Designing a minibinder against a YlxP-like protein

The target is a YlxP-like protein from Chloroflexota.

Target sequence: MLATLTIHLHLPVCSSLKEKRGRIKPLISRLHREFNISVAEMDLQDKWDEAIITCAMIGNDHAFLQSALQNVAKWVEANWSDGDVWDSKIETIA

Starting binder, the first template: MKIVADFNAKELAEYAGGEDMDKNAEMGEEIFLEFVKDVEKVSDRSERLAILFVAAAMNHARRTGENITLTVTIDPDTGTVTATLEVTN

Here is the predicted structure of the unmutated complex.
Amino acid sequence: MLATLTIHLHLPVCSSLKEKRGRIKPLISRLHREFNISVAEMDLQDKWDEAIITCAMIGNDHAFLQSALQNVAKWVEANWSDGDVWDSKIETIA
Amino acid sequence: MKIVADFNAKELAEYAGGEDMDKNAEMGEEIFLEFVKDVEKVSDRSERLAILFVAAAMNHARRTGENITLTVTIDPDTGTVTATLEVTN
């Protein structure tokens, strides 16, 4: 089964798309390394101060995927200092 | 629209240099674009989701050593993206 974690990020005092990329790209790269998970910016590419990123994970146990993706969300809240987490949502995809 | 991608775990391990997730994401995008380049347009969001799922499937196949088939379905009326995965040894 496949599950997703979608995170809505806020980047305070961000005034350009170039600055946004400088804050978001390192986060995506760290998630790749720390969790071995696929992740991409999924929406709001034209906004300077917001981003939507989605992580995807495959496994055979719904409870395991929920717990693993919750840990990713908690890690971002605790370890990413270039902005704020406004919201996160975990969904199971058939 | 339905997109079917077959992943051979041995070929993936040889091609992408193993465990580099950044390269897996790039290769997932290339594989997806090859499958859809003749297809009528999908929304940018649906395309991004499908690419993300292809990348996840490639990483899963490489890590587990399983051969898999990923089926991605995009509903043309709603843009809903779903995916199923089968082990195909």

All structures and effects on binding described here are computed estimates, and none has been tested by experiment.

1. How would changing the binder's Met21 to Thr and Leu52 to Tyr alter its interaction with the target? Prediction: It would weaken it greatly. In the template, Met21 on helix 2 rests against target His32, Asn36, Ile37 and Ser38, while Leu52 on helix 3 lies across target strand residues Ser38, Val39, Met42, Thr54 and Ala56. The candidate cannot be placed reliably on the target. Tyrosine may be too bulky here, but either change could be responsible.

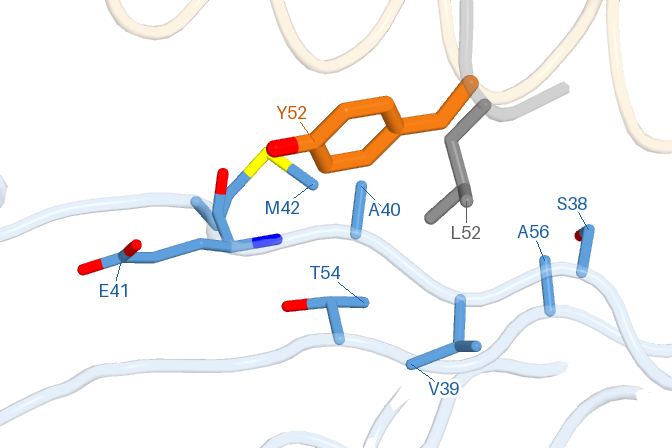
Leu52 to Tyr, overlaid on the template's pose, with the old side chain gray, the new one orange, and target residues including Ser38, Met42 and Thr54 blue. Here and below, any dashes link polar atoms that lie close in one sampled model; only those that persist from model to model count as bonds in the text.

2. What effect does Ala55 to Thr have on affinity? Prediction: No discernible effect. Binder Ala55, on helix 3, only grazes target Ser38, whereas the larger threonine packs against it. Binder Arg45 gains a salt bridge to target Asp43, but binder Met21 loses its contact with Ser38. These shifts may offset each other, and the template is kept.

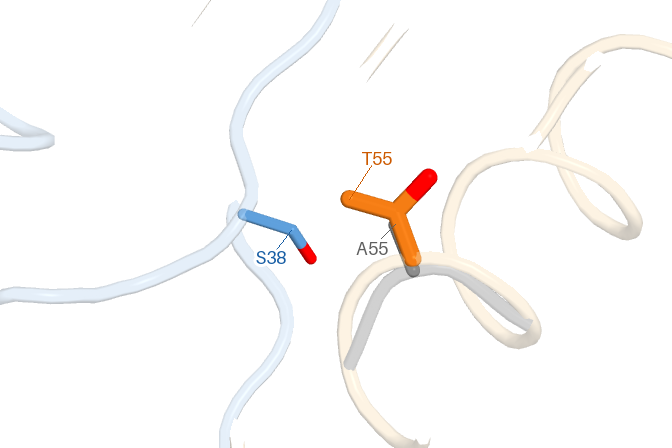
Ala55 to Thr beside target Ser38.

3. Does the candidate with Leu52 to Ile and Ala56 to Ser hold the target more tightly? Prediction: Seemingly not; its grip loosens. Both positions lie on helix 3, where the binder's Ala56 normally meets the target's own Ala56 and Ile58. No dependable bound arrangement emerges. Isoleucine branches closer to the backbone than leucine, and serine brings a hydroxyl to a nonpolar patch, so either could disturb the fit.

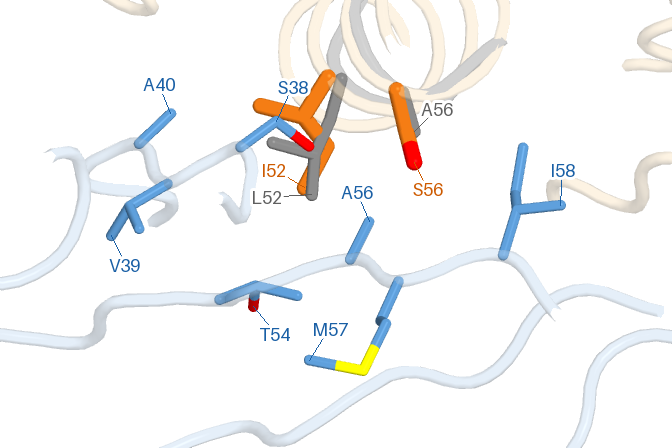
Leu52 to Ile and Ala56 to Ser, with target Ser38, Thr54, Ala56 and Ile58.

4. Suppose we change Arg48 to Asp and Ala83 to Met: what happens to binding? Prediction: Binding decreases sharply. The template's Arg48, on helix 3, lies against target Met42, and its Ala83, on strand 3, just reaches target Ile93 and Ala94. A short, negative aspartate may fail to cover Met42, or the new methionine may crowd the target's chain end. The modeled complex is too uncertain to tell.

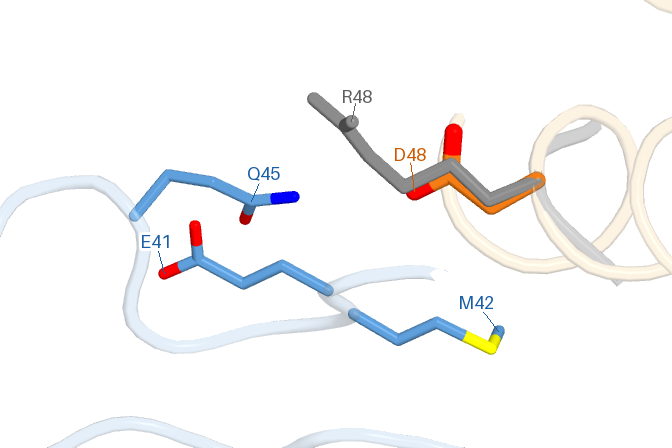
Arg48 to Asp near target Glu41, Met42 and Gln45.

5. Is binding preserved, improved or reduced following Leu52 to Gln? Prediction: Greatly reduced. This change alone leaves the binder without a credible position on the target. Glutamine puts a polar amide where leucine meets target Val39, Met42 and Ala56. Burying an amide without hydrogen-bond partners is costly, which suggests that this site needs a nonpolar side chain.

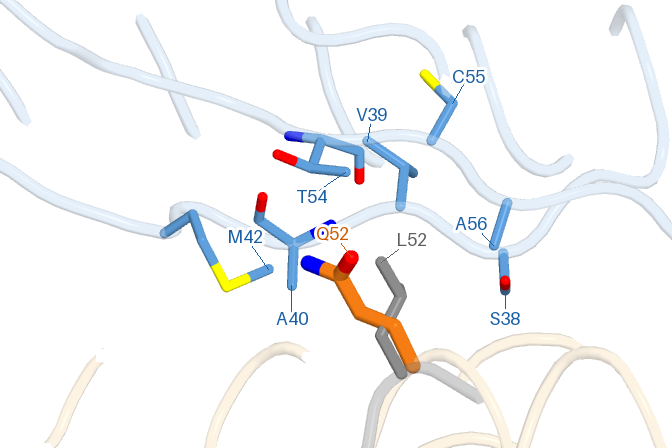
Leu52 to Gln, overlaid on the template's pose, among target Val39, Met42, Thr54 and Ala56.

6. How would Met21 to Asn together with Leu52 to Phe alter the interaction? Prediction: It would weaken it severely. Asparagine shortens the side chain facing target His32, and phenylalanine presents a rigid ring to the target's strands. The resulting placement is unreliable. Being nonpolar may not suffice at binder position 52 if the shape differs, although this pair cannot separate the two changes.

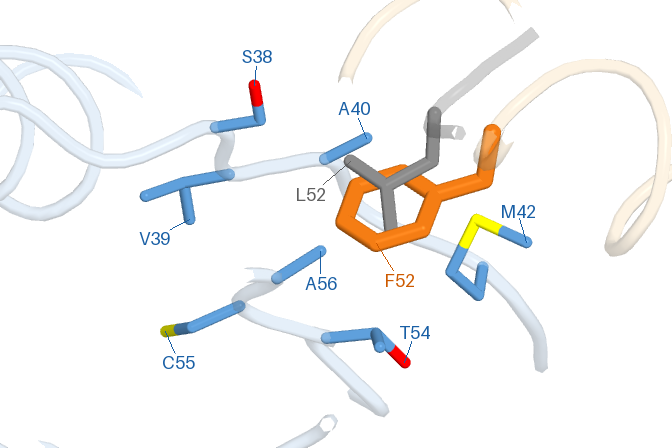
Leu52 to Phe facing target Ser38, Val39, Met42 and Thr54.

7. What effect do Arg45 to Ala and Arg48 to Lys have on affinity? Prediction: Affinity decreases. Both arginines sit on the binder's helix 3 near target Met42, which Arg45 brushes and Arg48 packs against. Alanine removes a positive charge, while lysine keeps one but lacks arginine's broad, flat tip. With no trustworthy model of this complex, the cause stays open.

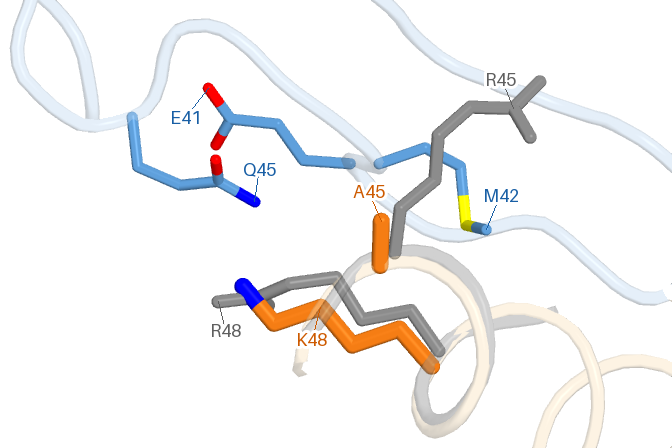
Arg48 to Lys and Arg45 to Ala, with target Glu41, Met42 and Gln45.

8. Does the candidate with Phe53 to Leu and Asn59 to Ser hold on more tightly? Prediction: Seemingly not; its grip stays similar. On helix 3, Phe53 covers target Leu2, Thr4 and Ile93, which leucine touches only lightly. Serine gives up Asn59's faint contact with target Asn36, and binder Met21 loses much of its packing. The contacts do not explain why so little is lost, though leucine does keep the patch nonpolar. Neither change is retained.

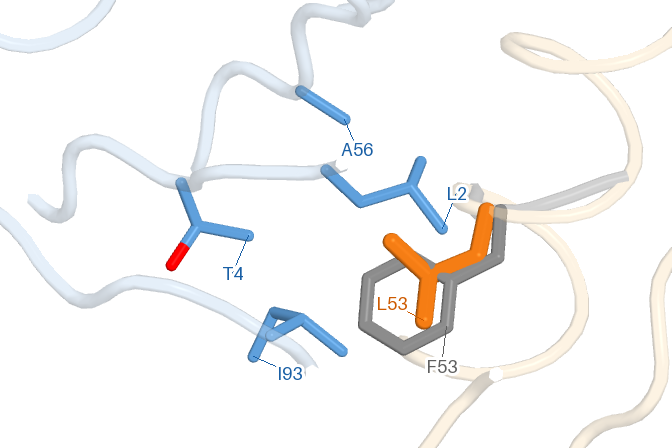
Phe53 to Leu opposite target Leu2, Thr4, Ala56 and Ile93.

9. If we change Asp22 to Asn and Arg48 to Leu, what happens to binding? Prediction: Binding falls steeply. The template's Asp22, on helix 2, hydrogen-bonds to target His32, and its Arg48 leans on target Met42. Each change removes a charge, and the candidate finds no convincing way to sit on the target. Leucine is ordinarily a reasonable partner for methionine, so the missing charges or arginine's reach may matter.

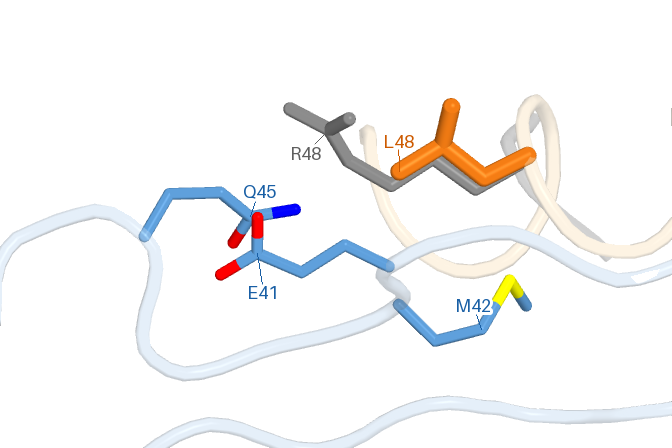
Arg48 to Leu alongside target Glu41, Met42 and Gln45.

10. Is binding preserved, improved or reduced following His60 to Met? Prediction: Reduced. Binder His60, on helix 3, rests on target Ile58. Methionine is more hydrophobic, yet the bound arrangement becomes uncertain. Histidine's flat ring or its hydrogen-bonding ability may supply something that a flexible, nonpolar chain cannot.

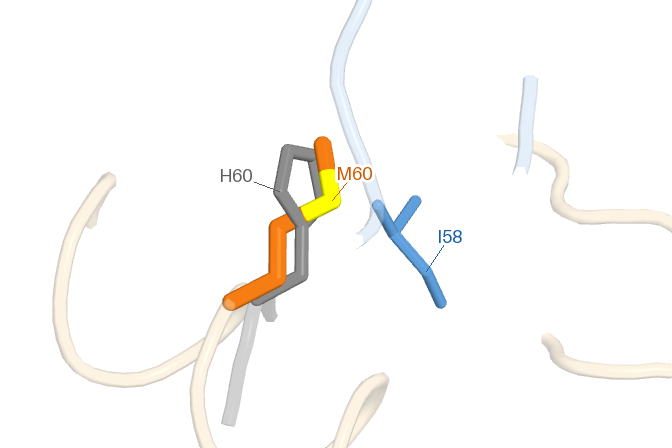
His60 to Met next to target Ile58.

11. How would Phe53 to Arg alter the interaction? Prediction: It would weaken it greatly. The ring covering target Leu2, Thr4 and Ile93 gives way to a long, charged side chain, and no reliable complex results. Since leucine is tolerated here in candidate 8, the likely problem is placing a charge against a mostly nonpolar patch.

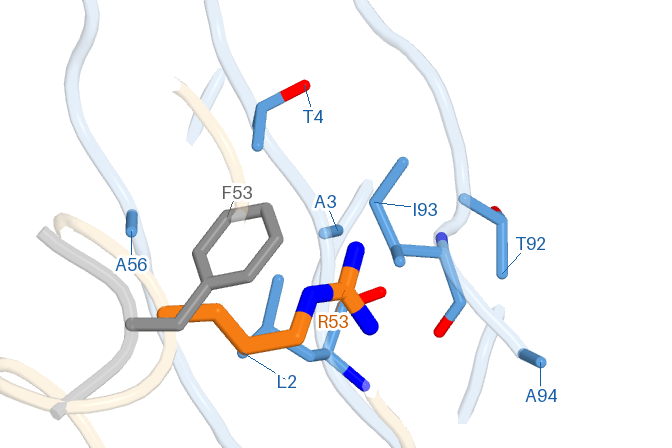
Phe53 to Arg, overlaid on the template's pose, near target Leu2, Thr4 and Ile93.

12. What effect do Asn59 to Met and Val81 to Glu have on affinity? Prediction: No discernible effect. Methionine spreads over target His32, Asn36, Ile37 and Ser38, while Glu81 on the binder's strand 3 skims target Ile93 as valine does. Binder Phe32 gains packing and binder Arg48 a hydrogen bond, but binder Met21 loses target His32, Ile37 and Ser38. One methionine seems simply to take over from another, and the template stands.

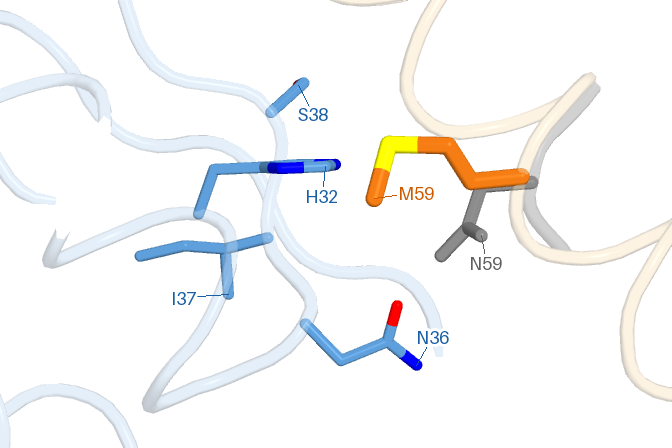
Asn59 to Met with target His32, Asn36, Ile37 and Ser38.

13. Does the Leu85 to Pro candidate hold the target more tightly? Prediction: Seemingly yes. On strand 3, proline keeps leucine's contact with target Ile58 and adds target Met1. Binder His60 gains a hydrogen bond to the backbone of Ile58, although binder Met21 slips off target Ser38. Proline often disrupts strands, but here its compact ring may let the surfaces settle closer. This candidate becomes the template.

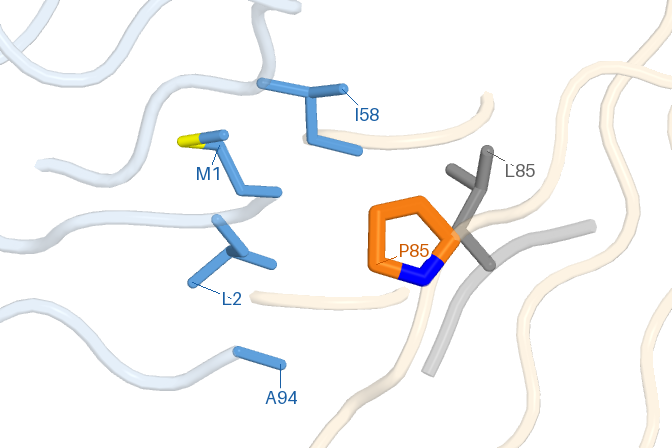
Leu85 to Pro near target Met1, Leu2, Ile58 and Ala94.

14. Suppose we change Met21 to Asn and Phe35 to Gln: what happens to binding? Prediction: Binding increases greatly. Asn21 still touches target His32 and trades methionine's other packing for a hydrogen bond to the backbone of target Val39. Binder Glu19, Asn59 and Arg63 all gain hydrogen bonds to His32. Binder position 35, also on helix 2, has no lasting target contact before or after, so the contacts point toward Asn21 without excluding an indirect role for Gln35. Candidate 6 also carries Asn21, which casts suspicion on its Phe52. Both changes join Pro85 in the template.

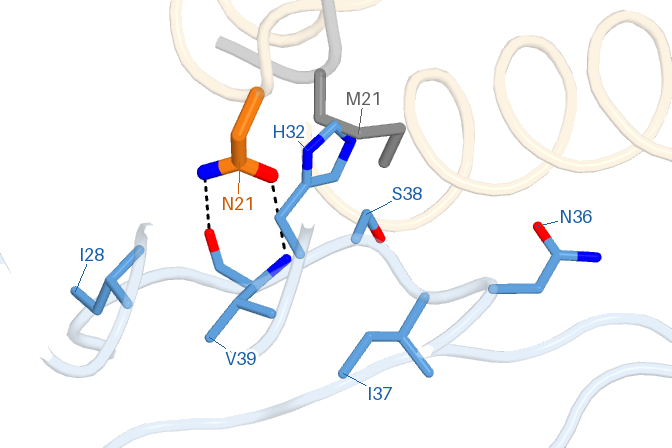
Met21 to Asn among target Ile28, His32, Ser38 and Val39.

15. Is binding preserved, improved or reduced following Asn21 to Gln and Arg63 to Asn? Prediction: Reduced. The longer glutamine bonds to target Asn36 instead of the Val39 backbone. On helix 3, Arg63 reaches the backbones of target His32 and Phe35, whereas the shorter asparagine bonds only to Asn36. Binder Glu19 and Asn59 also lose their bonds to His32. Side-chain length appears to matter at one or both positions.

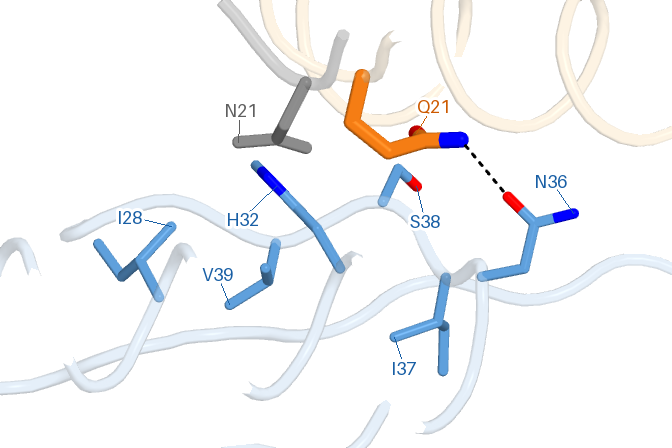
Asn21 to Gln beside target His32, Asn36 and Val39.

16. How would Ala55 to Val and Asn59 to Thr alter the interaction? Prediction: It would strengthen it. Valine presses against target Ser38, which alanine hardly reaches, and threonine replaces asparagine's hydrogen bonds to target His32 and Asn36 with packing. Binder Arg63 engages His32 more fully, and binder Asp22 forms a salt bridge with target Lys25. The two compact, branched side chains may seat helix 3 more snugly, though their separate shares are unknown. Both enter the template.

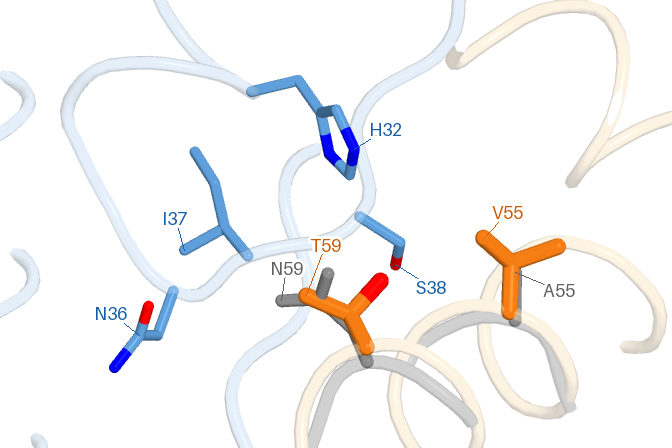
Asn59 to Thr and Ala55 to Val, with target His32, Asn36, Ile37 and Ser38.

17. What effect does Leu52 to Val have on affinity? Prediction: Affinity decreases. Valine keeps the hydrogen bond from its backbone to target Ser38 and still touches target Ala40 and Met42, but no longer packs against target Ser38, Val39, Thr54 or Ala56. Binder Arg63 loses contacts too, and binder Arg45's gains at target Met42 and Asp43 apparently fail to compensate. Valine seems too short to fill the site.

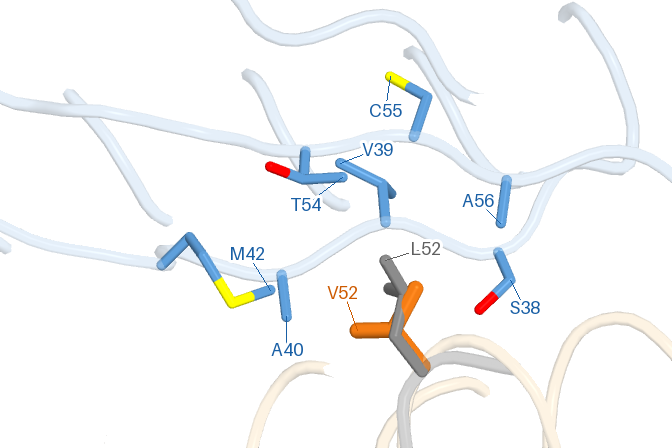
Leu52 to Val among target Ser38, Ala40, Met42, Thr54 and Ala56.

18. Does the candidate with binder Ala56 to Asn and Thr59 to Met hold on more tightly? Prediction: Seemingly not; its grip loosens drastically. Asparagine bonds to the backbone of target Ala56, Met57 and Ile58, and methionine exchanges target Asn36 for Ile37 and Ser38. However, binder Asp22 loses its salt bridge, binder Leu52 leaves target Ala40, and binder Arg63 loses a bond to target His32. The added bulk may push helix 3 out of place, so new hydrogen bonds need not mean a better fit.

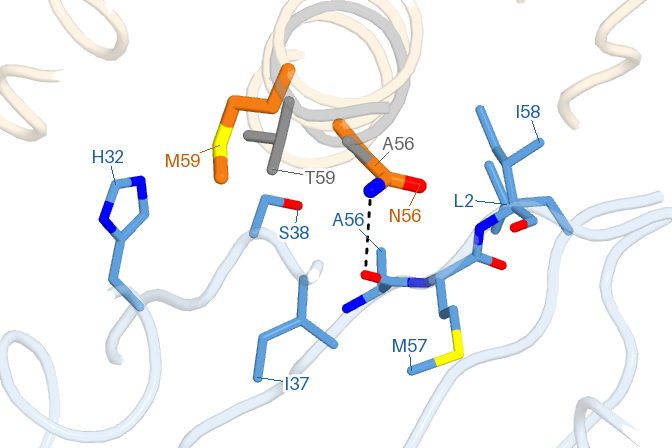
Ala56 to Asn and Thr59 to Met, with target His32, Ser38, Ala56, Met57 and Ile58.

19. If we change Asn21 to Met and Arg45 to Asn, what happens to binding? Prediction: Binding decreases. Methionine touches target His32 and Val39 but lacks asparagine's hydrogen bond to the Val39 backbone. Binder position 45 still only brushes target Met42, while binder Arg48 loses its bond to that residue's backbone and binder Leu52 loses its packing there. Losses at either site could explain the decline, and the template is kept.

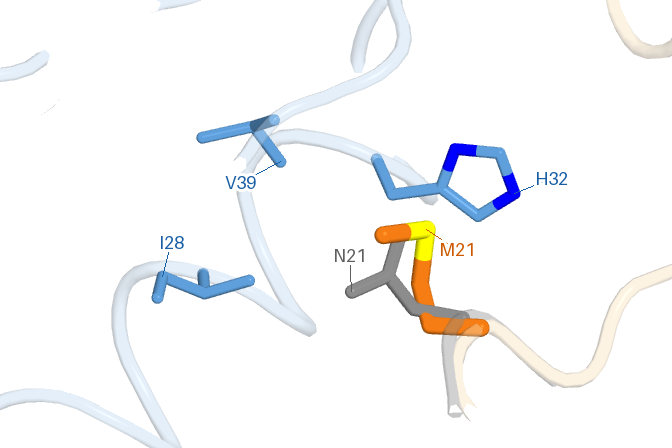
Asn21 to Met near target Ile28, His32 and Val39.

The best design overall is candidate 16, which is predicted to bind far better than the starting binder. It carries Met21 to Asn, Phe35 to Gln, Ala55 to Val, Asn59 to Thr and Leu85 to Pro.

Final sequence: MKIVADFNAKELAEYAGGEDNDKNAEMGEEIFLEQVKDVEKVSDRSERLAILFVVAAMTHARRTGENITLTVTIDPDTGTVTATPEVTN

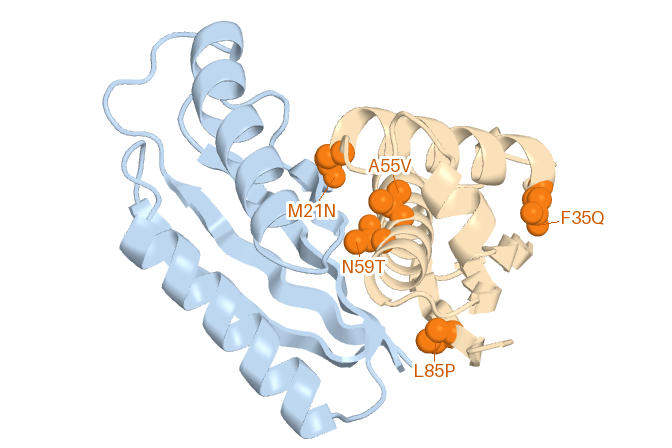
The whole final complex, with the target pale blue, the binder pale orange, and side chains that differ from the start as orange spheres.

The predictions favor a binder that lays a closely fitted, nonpolar face of helix 3 across the target's strands. Its center is Leu52, spanning target Ser38, Val39, Ala40, Met42, Thr54 and Ala56. Beside it, the binder does best with a small alanine at 56 and a hydrophobic residue such as phenylalanine at 53, facing target Leu2 and Ile93. Binder Val55 and Thr59 are favored as a pair, and binder His60 and Pro85 flank target Ile58.

Around this core, the predictions favor polar side chains of suitable reach: binder Asn21 for the backbone of target Val39, Asp22 for target Lys25, Arg48 for target Met42, and Arg63 for target His32 and the neighboring loop. They disfavor a polar or shorter residue at binder position 52, arginine at 53 and methionine at 60. On the less certain evidence of paired changes, they also argue against aromatic rings or isoleucine at 52, larger polar residues at 56, and replacing Asn21, Asp22, Arg48 or Arg63.